Designing a minibinder for UPF0102 protein A3B15_00880

A tryptophan in a loop, next to the open edge of a beta sheet, marks the site on the target, UPF0102 protein A3B15_00880 from Candidatus Buchananbacteria. All structures and effects on binding described here are computed, with none measured in a laboratory.

Target sequence: MPHNQQLGRFGETIAAGWLKKNGYKILARNFRCPDGEVDLVAEIGGVIHFVEVKSRTSRICGWPEEAVGEEKLEAIAAAAENFLEQKNLEADWQIDIISLIFSRKTKTARLWWLENIS

Starting minibinder, 81 residues: DAEELAKELAEVLLEKFRKEYKGEKVRNWIFEIFVLNEDGEEPEYLGSKFEVTREGAKIIYEFGSDEALEEAEELLKELKQ

Modelled complex:
Amino acid sequence: MPHNQQLGRFGETIAAGWLKKNGYKILARNFRCPDGEVDLVAEIGGVIHFVEVKSRTSRICGWPEEAVGEEKLEAIAAAAENFLEQKNLEADWQIDIISLIFSRKTKTARLWWLENIS
Amino acid sequence: DAEELAKELAEVLLEKFRKEYKGEKVRNWIFEIFVLNEDGEEPEYLGSKFEVTREGAKIIYEFGSDEALEEAEELLKELKQ
Repeated sequence: MPHNQQLGRFGETIAAGWLKKNGYKILARNFRCPDGEVDLVAEIGGVIHFVEVKSRTSRICGWPEEAVGEEKLEAIAAAAENFLEQKNLEADWQIDIISLIFSRKTKTARLWWLENIS
Repeated sequence: DAEELAKELAEVLLEKFRKEYKGEKVRNWIFEIFVLNEDGEEPEYLGSKFEVTREGAKIIYEFGSDEALEEAEELLKELKQ
């Protein structure tokens, strides 16, 4: 398990692996445009998932207690629209959140996936 | 008893989720505890997975490792505080 200073990239890598093992195809990572950004873009069954990944190592709060703020959702939605336009895609899509809490003690991850939050 | 623990955790997760996300647009949640490999680079699905909706929690599979079971017990303690 990496040091906390690189937690975000580690979490994104684990989330991508989790999605792949669950049958998703990763279309993009760290997609950015002037008005937005999204951590992962994944596809399954003709539906494109724009996924924000949140990572931490603290077990003091064992719950992803906060919804993603409206401003962040707007940024993800902007990235989604830009991605679809840039790739000339007409597909069903949704925004998902993956929250990860890592435990060094048990070498486990707690994954919380909130589907279709738009 | 892994089955009893998974059932209790599913119930607590459902209650916390309803309280945390009432009135939210979120429709479906997947919760999973899984083991990372020795180097911590890839998930090994030896844990437990739950699908939680406003209508209830469904246990997809139960704990397959001592590490996942231990982490589930710790999580349950945290959630009950």

The binder's first strand extends the target's sheet: binder residues 28, 30, 32, 34 and 36 form backbone hydrogen bonds with target Glu115, Trp113, Leu111, Ala109 and Lys107. Both binder helices reach the target's loop tryptophan, Trp63, and the second also brings glutamates to target Arg59, Lys105 and Arg110. All substitutions are in the binder, and each variant is built on the running best, initially this starting design.

The first variant combines Phe31Val and Asp39Ser. Phe31, in the first strand, rests against target Arg110 and Trp112, while loop residue Asp39 has no steady partner. Predicted binding is about the same, so the running best stays. Val31 keeps Trp112 and gives up Arg110, suggesting that a smaller hydrophobic side chain can serve here.

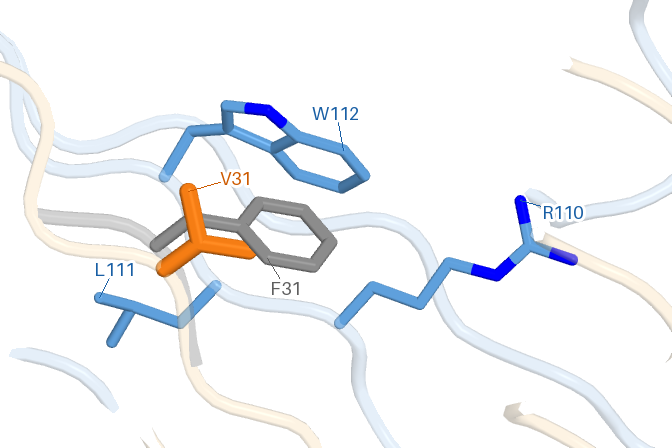
Phe31Val beside target Arg110, Leu111 and Trp112, with the old side chain gray, the new one orange and target residues blue. Only one of the repeated predictions is pictured each time, with dashes for its possible hydrogen bonds; the discussion ignores those that don't recur across predictions.

Trp29Arg and Phe31Ala replace two strand aromatics, the first touching target Trp112 and Leu114, the second Arg110 and Trp112. The calculation strongly disfavors the pair and finds no reliable placement for the binder. A charge and a methyl group probably cover this largely nonpolar patch poorly.

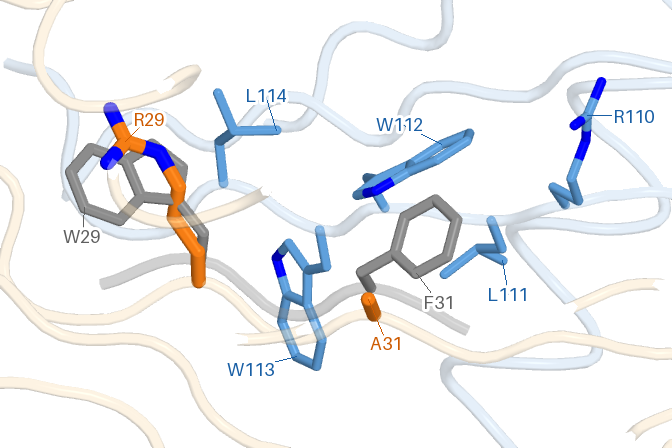
Trp29Arg and Phe31Ala along target residues Arg110 to Leu114.

Next come Glu20Lys and Phe31Glu. Glu20, in the first helix, lies against target Trp63, and Phe31 against Arg110 and Trp112. Together they are predicted to diminish binding greatly, leaving the complex uncertain. Burying a carboxylate against target Trp112 may be costly even with an arginine nearby, though the charge reversal at binder position 20 could contribute.

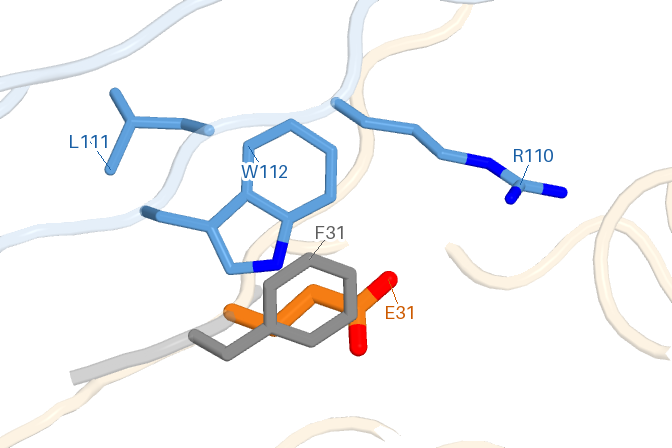
Phe31Glu with target Arg110, Leu111 and Trp112.

Asp39Tyr accompanies Glu71Arg. Asp39 has no lasting contact, whereas Glu71, in the second helix, forms salt bridges with target Arg59 and Arg110 and hydrogen bonds with Ser103 and Thr106. This variant is expected to hurt badly. No dependable binding arrangement emerges, plausibly because the new arginine faces positive charges that the glutamate complemented.

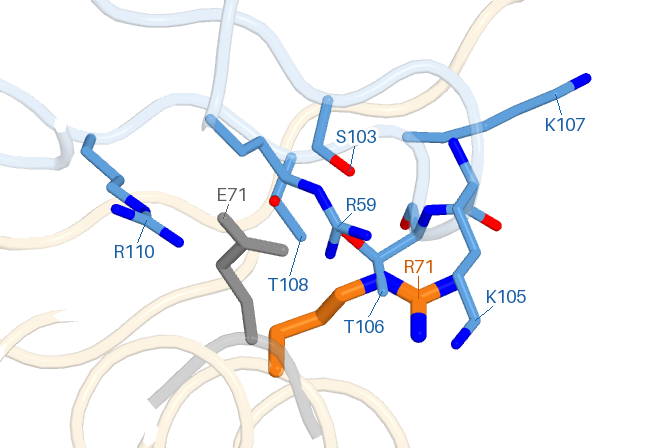
Glu71Arg overlaid on the earlier design's pose, near target Arg59, Ser103, Thr106 and Arg110.

Asn28Glu and Phe31Tyr both alter the first strand, where Asn28 pairs with target Glu115 and Phe31 meets Arg110 and Trp112. The combination is heavily disfavored by the calculation, which cannot place the binder with confidence. Repulsion between binder Glu28 and target Glu115 is one possible cause, and a buried tyrosine hydroxyl is another.

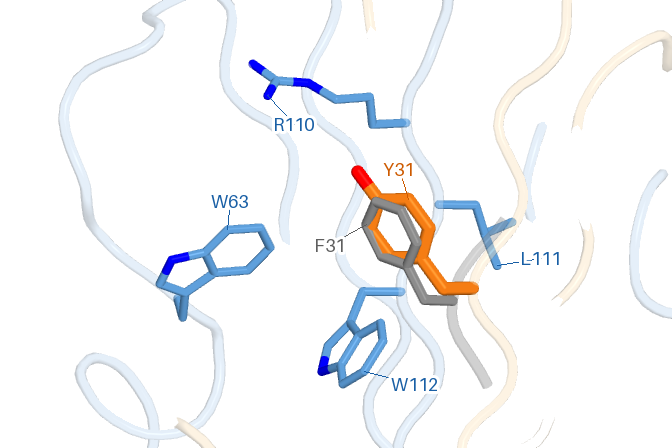
Phe31Tyr among target Trp63, Arg110, Leu111 and Trp112.

Pro43Ile and Lys49Ser face a target helix. The backbone of loop residue Pro43 hydrogen-bonds to target Lys21, and Lys49, in the second strand, bonds to target Asn22. These substitutions are predicted to diminish binding sharply. With no trustworthy complex to inspect, a loosened loop and a lost polar contact are both plausible explanations.

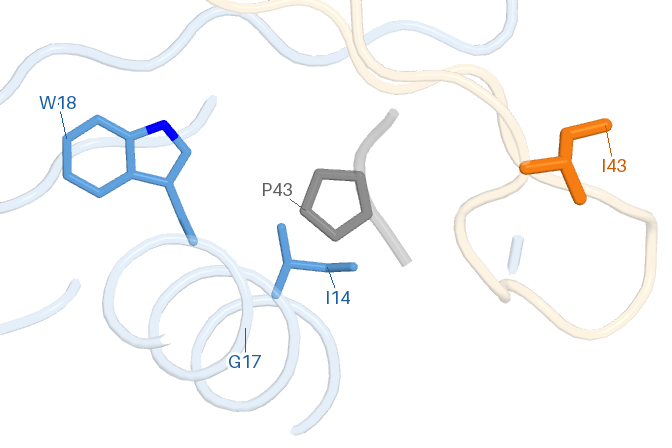
Pro43Ile overlaid on the earlier design's pose, near target Ile14, Gly17 and Trp18.

Another variant joins Arg27Lys with Phe34Ile. Loop residue Arg27 grazes target Glu115 and Asn116, while Phe34 projects from the strand toward target Ile14, Trp18, Ala109 and Leu111. The pair is expected to help and becomes the running best. Lys27 makes a backbone hydrogen bond with target Glu115, and Ile34 retains the Ala109 backbone bond and Leu111 contact. Binder Ile33 and Pro43 now touch target Thr108 and Ile14, respectively. Beta-branched isoleucine suits a strand and may let its neighbors settle closer, although neither substitution is tested alone.

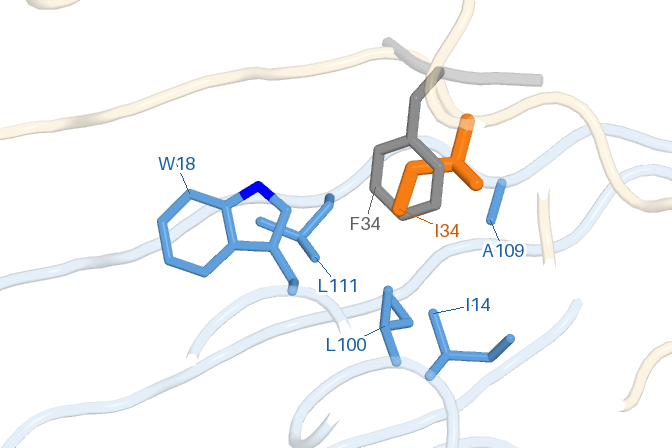
Phe34Ile with target Ile14, Trp18, Leu100, Ala109 and Leu111.

Ile33Leu and Glu71Pro follow. Ile33 touches target Thr108, and Glu71 engages target Arg59, Arg110, Thr106 and Thr108. The calculation disfavors this variant. Both new residues touch only Thr108, binder Glu70 loses its salt bridge to target Lys105, and binder Lys27 loses its backbone bond. Proline removes the charge and probably disturbs the helix as well.

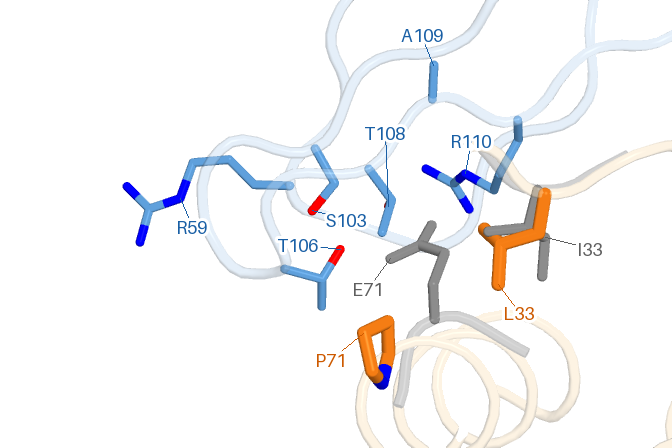
Glu71Pro and Ile33Leu near target Arg59, Thr106, Thr108 and Arg110.

Asn28Tyr and Trp29Met change adjacent strand positions. Asn28 hydrogen-bonds to target Glu115, and Trp29 covers target Trp112 and Leu114. They are predicted to boost binding, and both enter the running best. Tyr28 keeps the backbone pairing and lies against Glu115, while Met29 holds the old contacts and adds target Trp63. Binder Val26 gains target Leu114, though binder Lys27 gives up its backbone bond. Flexible methionine may fit between the target tryptophans better than a rigid ring, but the tyrosine could share the credit.

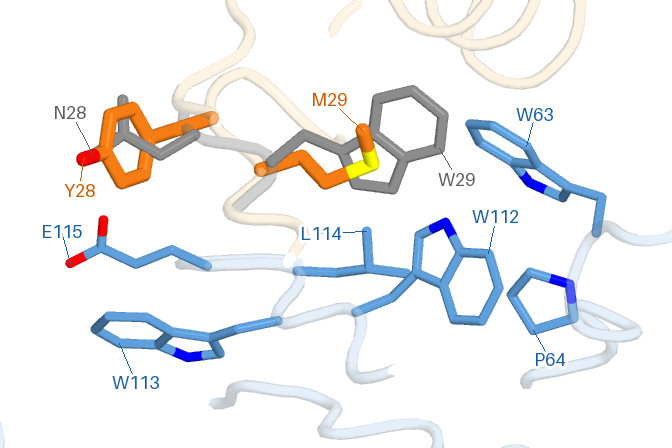
Trp29Met and Asn28Tyr beside target Trp63, Trp112, Leu114 and Glu115.

Phe31Pro is paired with Tyr45Glu. Phe31 contacts target Arg110 and Trp112; loop residue Tyr45 leans on target Trp18 and Lys21 and hydrogen-bonds to the Trp18 backbone. The change is expected to hurt considerably. Pro31 keeps only Trp112, and Glu45 finds no steady partner. Proline may distort the pairing strand while the loss of tyrosine uncovers the target helix.

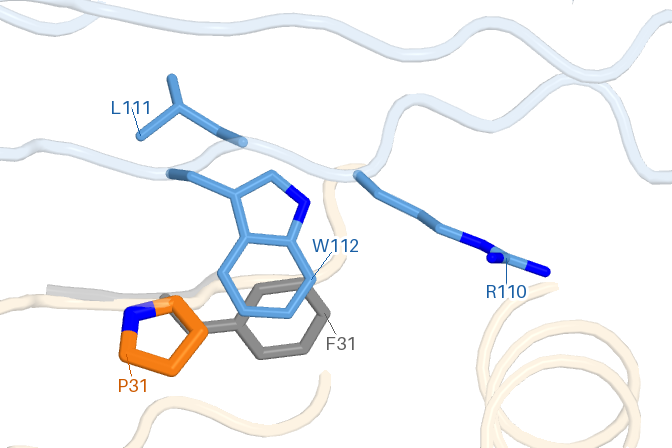
Phe31Pro with target Arg110, Leu111 and Trp112.

Gly40Asn comes with Tyr45Glu in the next variant. Loop residue Gly40 only brushes target Phe10, and Tyr45 sits against target Trp18 and Lys21. The calculation strongly disfavors the result. Asn40 makes fuller contact with Phe10, but Glu45 scarcely reaches Lys21. Since the first strand is unedited, this suggests that an opposite charge near that lysine is a poor replacement for aromatic packing, though losing glycine's flexibility may also matter.

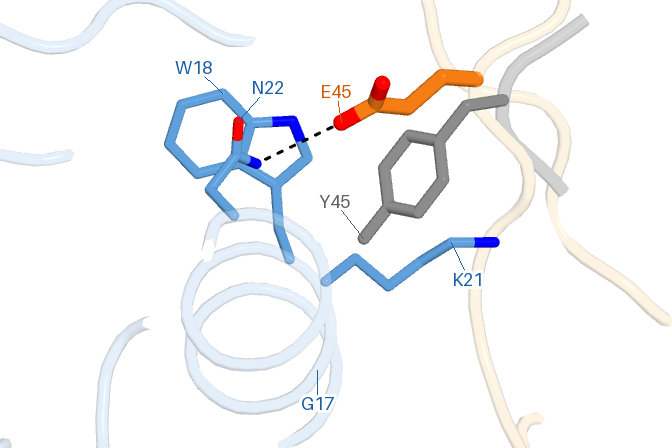
Tyr45Glu beside target Gly17, Trp18, Lys21 and Asn22.

Tyr28Pro and Tyr45Glu replace the tyrosine paired with target Glu115 and the one lying on target Trp18 and Lys21. Binding is predicted to diminish steeply, and the binder's position becomes unclear. Proline lacks the amide hydrogen used in sheet pairing, so it may weaken the strand's attachment on top of any loss at binder position 45.

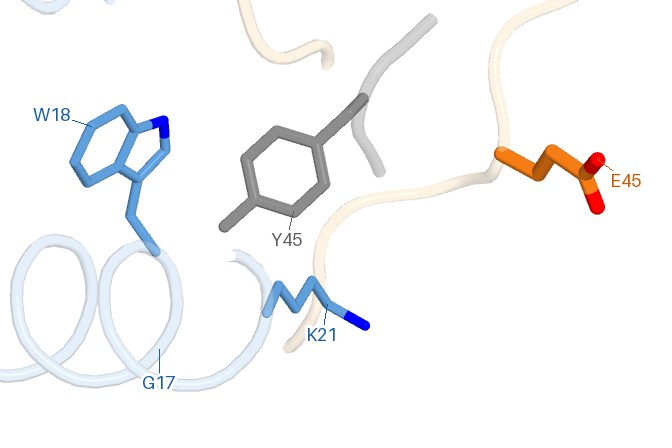
Tyr45Glu overlaid on the earlier design's pose, near target Gly17, Trp18 and Lys21.

Ile30Tyr and Glu71Gln involve both strand and helix. Ile30 nestles against target Trp18 and Trp113, while Glu71 bonds to target Arg59, Arg110, Ser103 and Thr106. This pair is expected to hurt greatly. Tyr30 keeps Trp113 but trades Trp18 for target Glu115, and Gln71 touches only target Thr108. Glutamine is nearly glutamate's size, so the vanished polar network points to a need for charge, although tyrosine may also be too bulky for its slot.

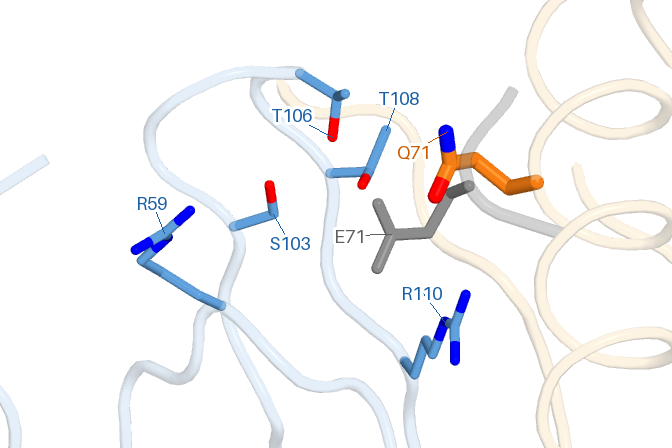
Glu71Gln among target Arg59, Ser103, Thr106, Thr108 and Arg110.

Lys25Ser and Leu79Phe come next. Loop residue Lys25 skims target Asn116 and Ile117, and Leu79, in the second helix, rests on target Gly62 and Trp63. The calculation is essentially indifferent, and neither is kept. Ser25 remains peripheral and Phe79 meets the same partners as leucine, so the larger ring appears to add little.

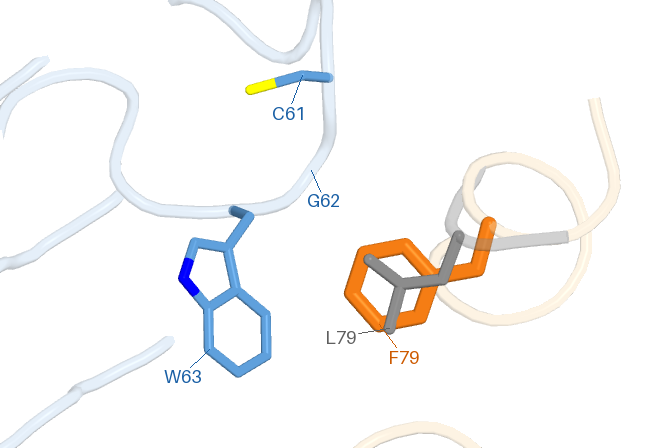
Leu79Phe next to target Cys61, Gly62 and Trp63.

Glu20His and Leu69Ile alter one residue in each helix. Glu20 contacts target Trp63, while Leu69 has no persistent target contact. The variant is favored by the calculation and becomes the running best. His20 still lies on Trp63, Ile69 stays off the interface, and binder Tyr45 loses its hold on target Trp18. An imidazole ring may suit tryptophan better than a carboxylate does, but the contacts do not clearly explain the gain.

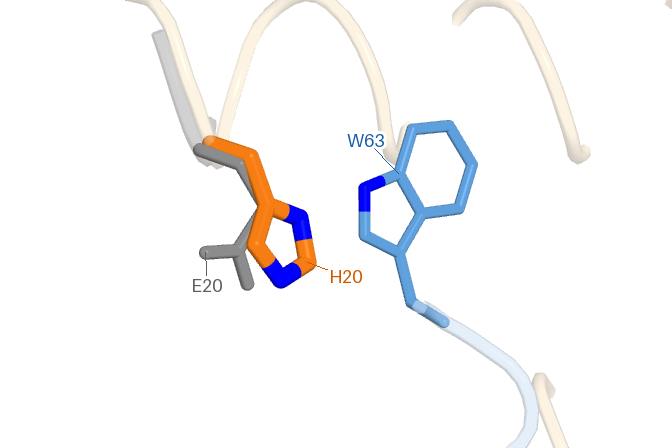
Glu20His beside target Trp63.

Tyr28Pro is now combined with Tyr45Phe. Tyr28 touches target Trp113 and pairs with Glu115, and Tyr45 meets target Lys21. The substitutions are predicted to diminish binding by a wide margin. Phe45 contacts both Trp18 and Lys21 on the target, whereas Pro28 loses the backbone bond and makes only glancing contact. Broken strand pairing is the likelier cause, consistent with the earlier proline here.

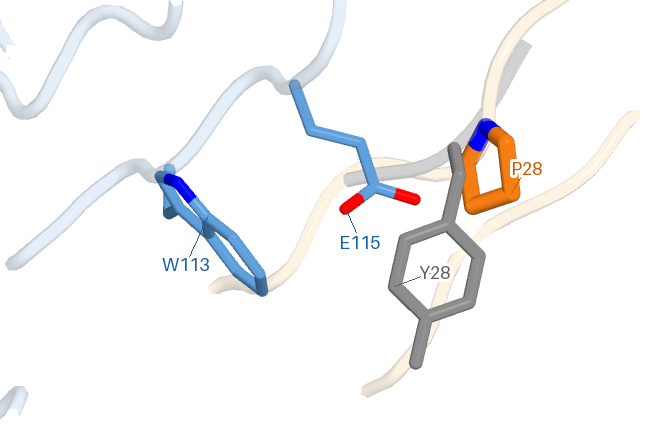
Tyr28Pro with target Trp113 and Glu115.

Ile30Val accompanies Pro43Met. Ile30 sits against target Trp18 and Trp113, and Pro43 just reaches target Ile14. The pair is expected to hurt severely and yields no convincing complex. Valine may underfill the space by the tryptophans, or the loop may depend on proline's rigidity; this variant cannot separate the two.

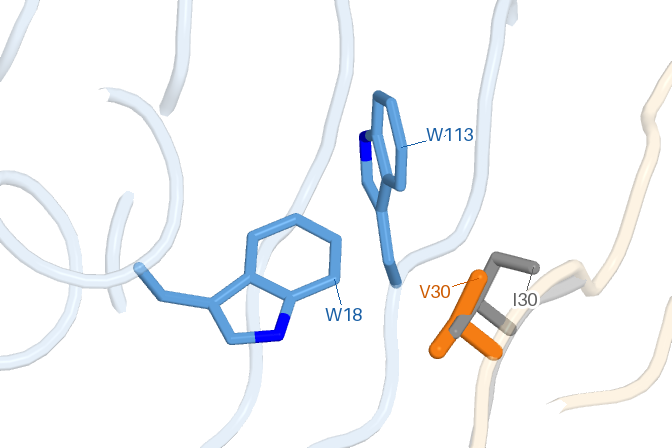
Ile30Val with target Trp18 and Trp113.

The best design overall carries Glu20His, Arg27Lys, Asn28Tyr, Trp29Met, Phe34Ile and Leu69Ile. The calculation favors it strongly over the start and models its interface with confidence.

Final sequence: DAEELAKELAEVLLEKFRKHYKGEKVKYMIFEIIVLNEDGEEPEYLGSKFEVTREGAKIIYEFGSDEAIEEAEELLKELKQ

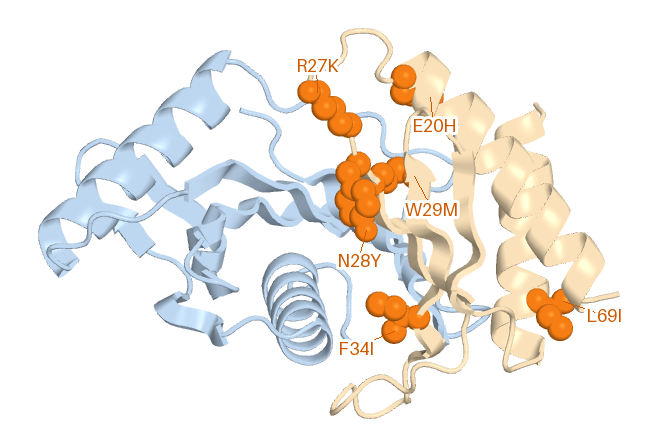
The final complex, with the target pale blue, the binder pale orange and side chains that differ from the start as orange spheres.

The predictions favor a binder whose strand, from position 28 to 36, pairs without interruption along target Lys107 to Glu115. The preferred strand has tyrosine at 28 together with methionine at 29, isoleucine at 30 against target Trp18 and Trp113, and isoleucine at 34 against target Leu111. Binder position 31 accepts phenylalanine or valine over target Trp112. Around target Trp63, the favored design places His20, Tyr21, Met29 and a hydrophobic residue at 79, either leucine or phenylalanine. It also keeps an aromatic ring at 45 beside target Lys21, and glutamates at 70, 71 and 78 facing target Lys105 and Arg110.

The predictions argue against proline at binder positions 28, 31 or 71, any loss of negative charge at 71, glutamate at 45, and charged residues over target Trp112. Resizing binder Ile30 or replacing binder Pro43 also looks risky. Because every variant carries two substitutions, these preferences are inferences, best supported where different pairings agree: keep the strand's backbone free to pair, the target's tryptophans covered and the binder's Glu71 in place.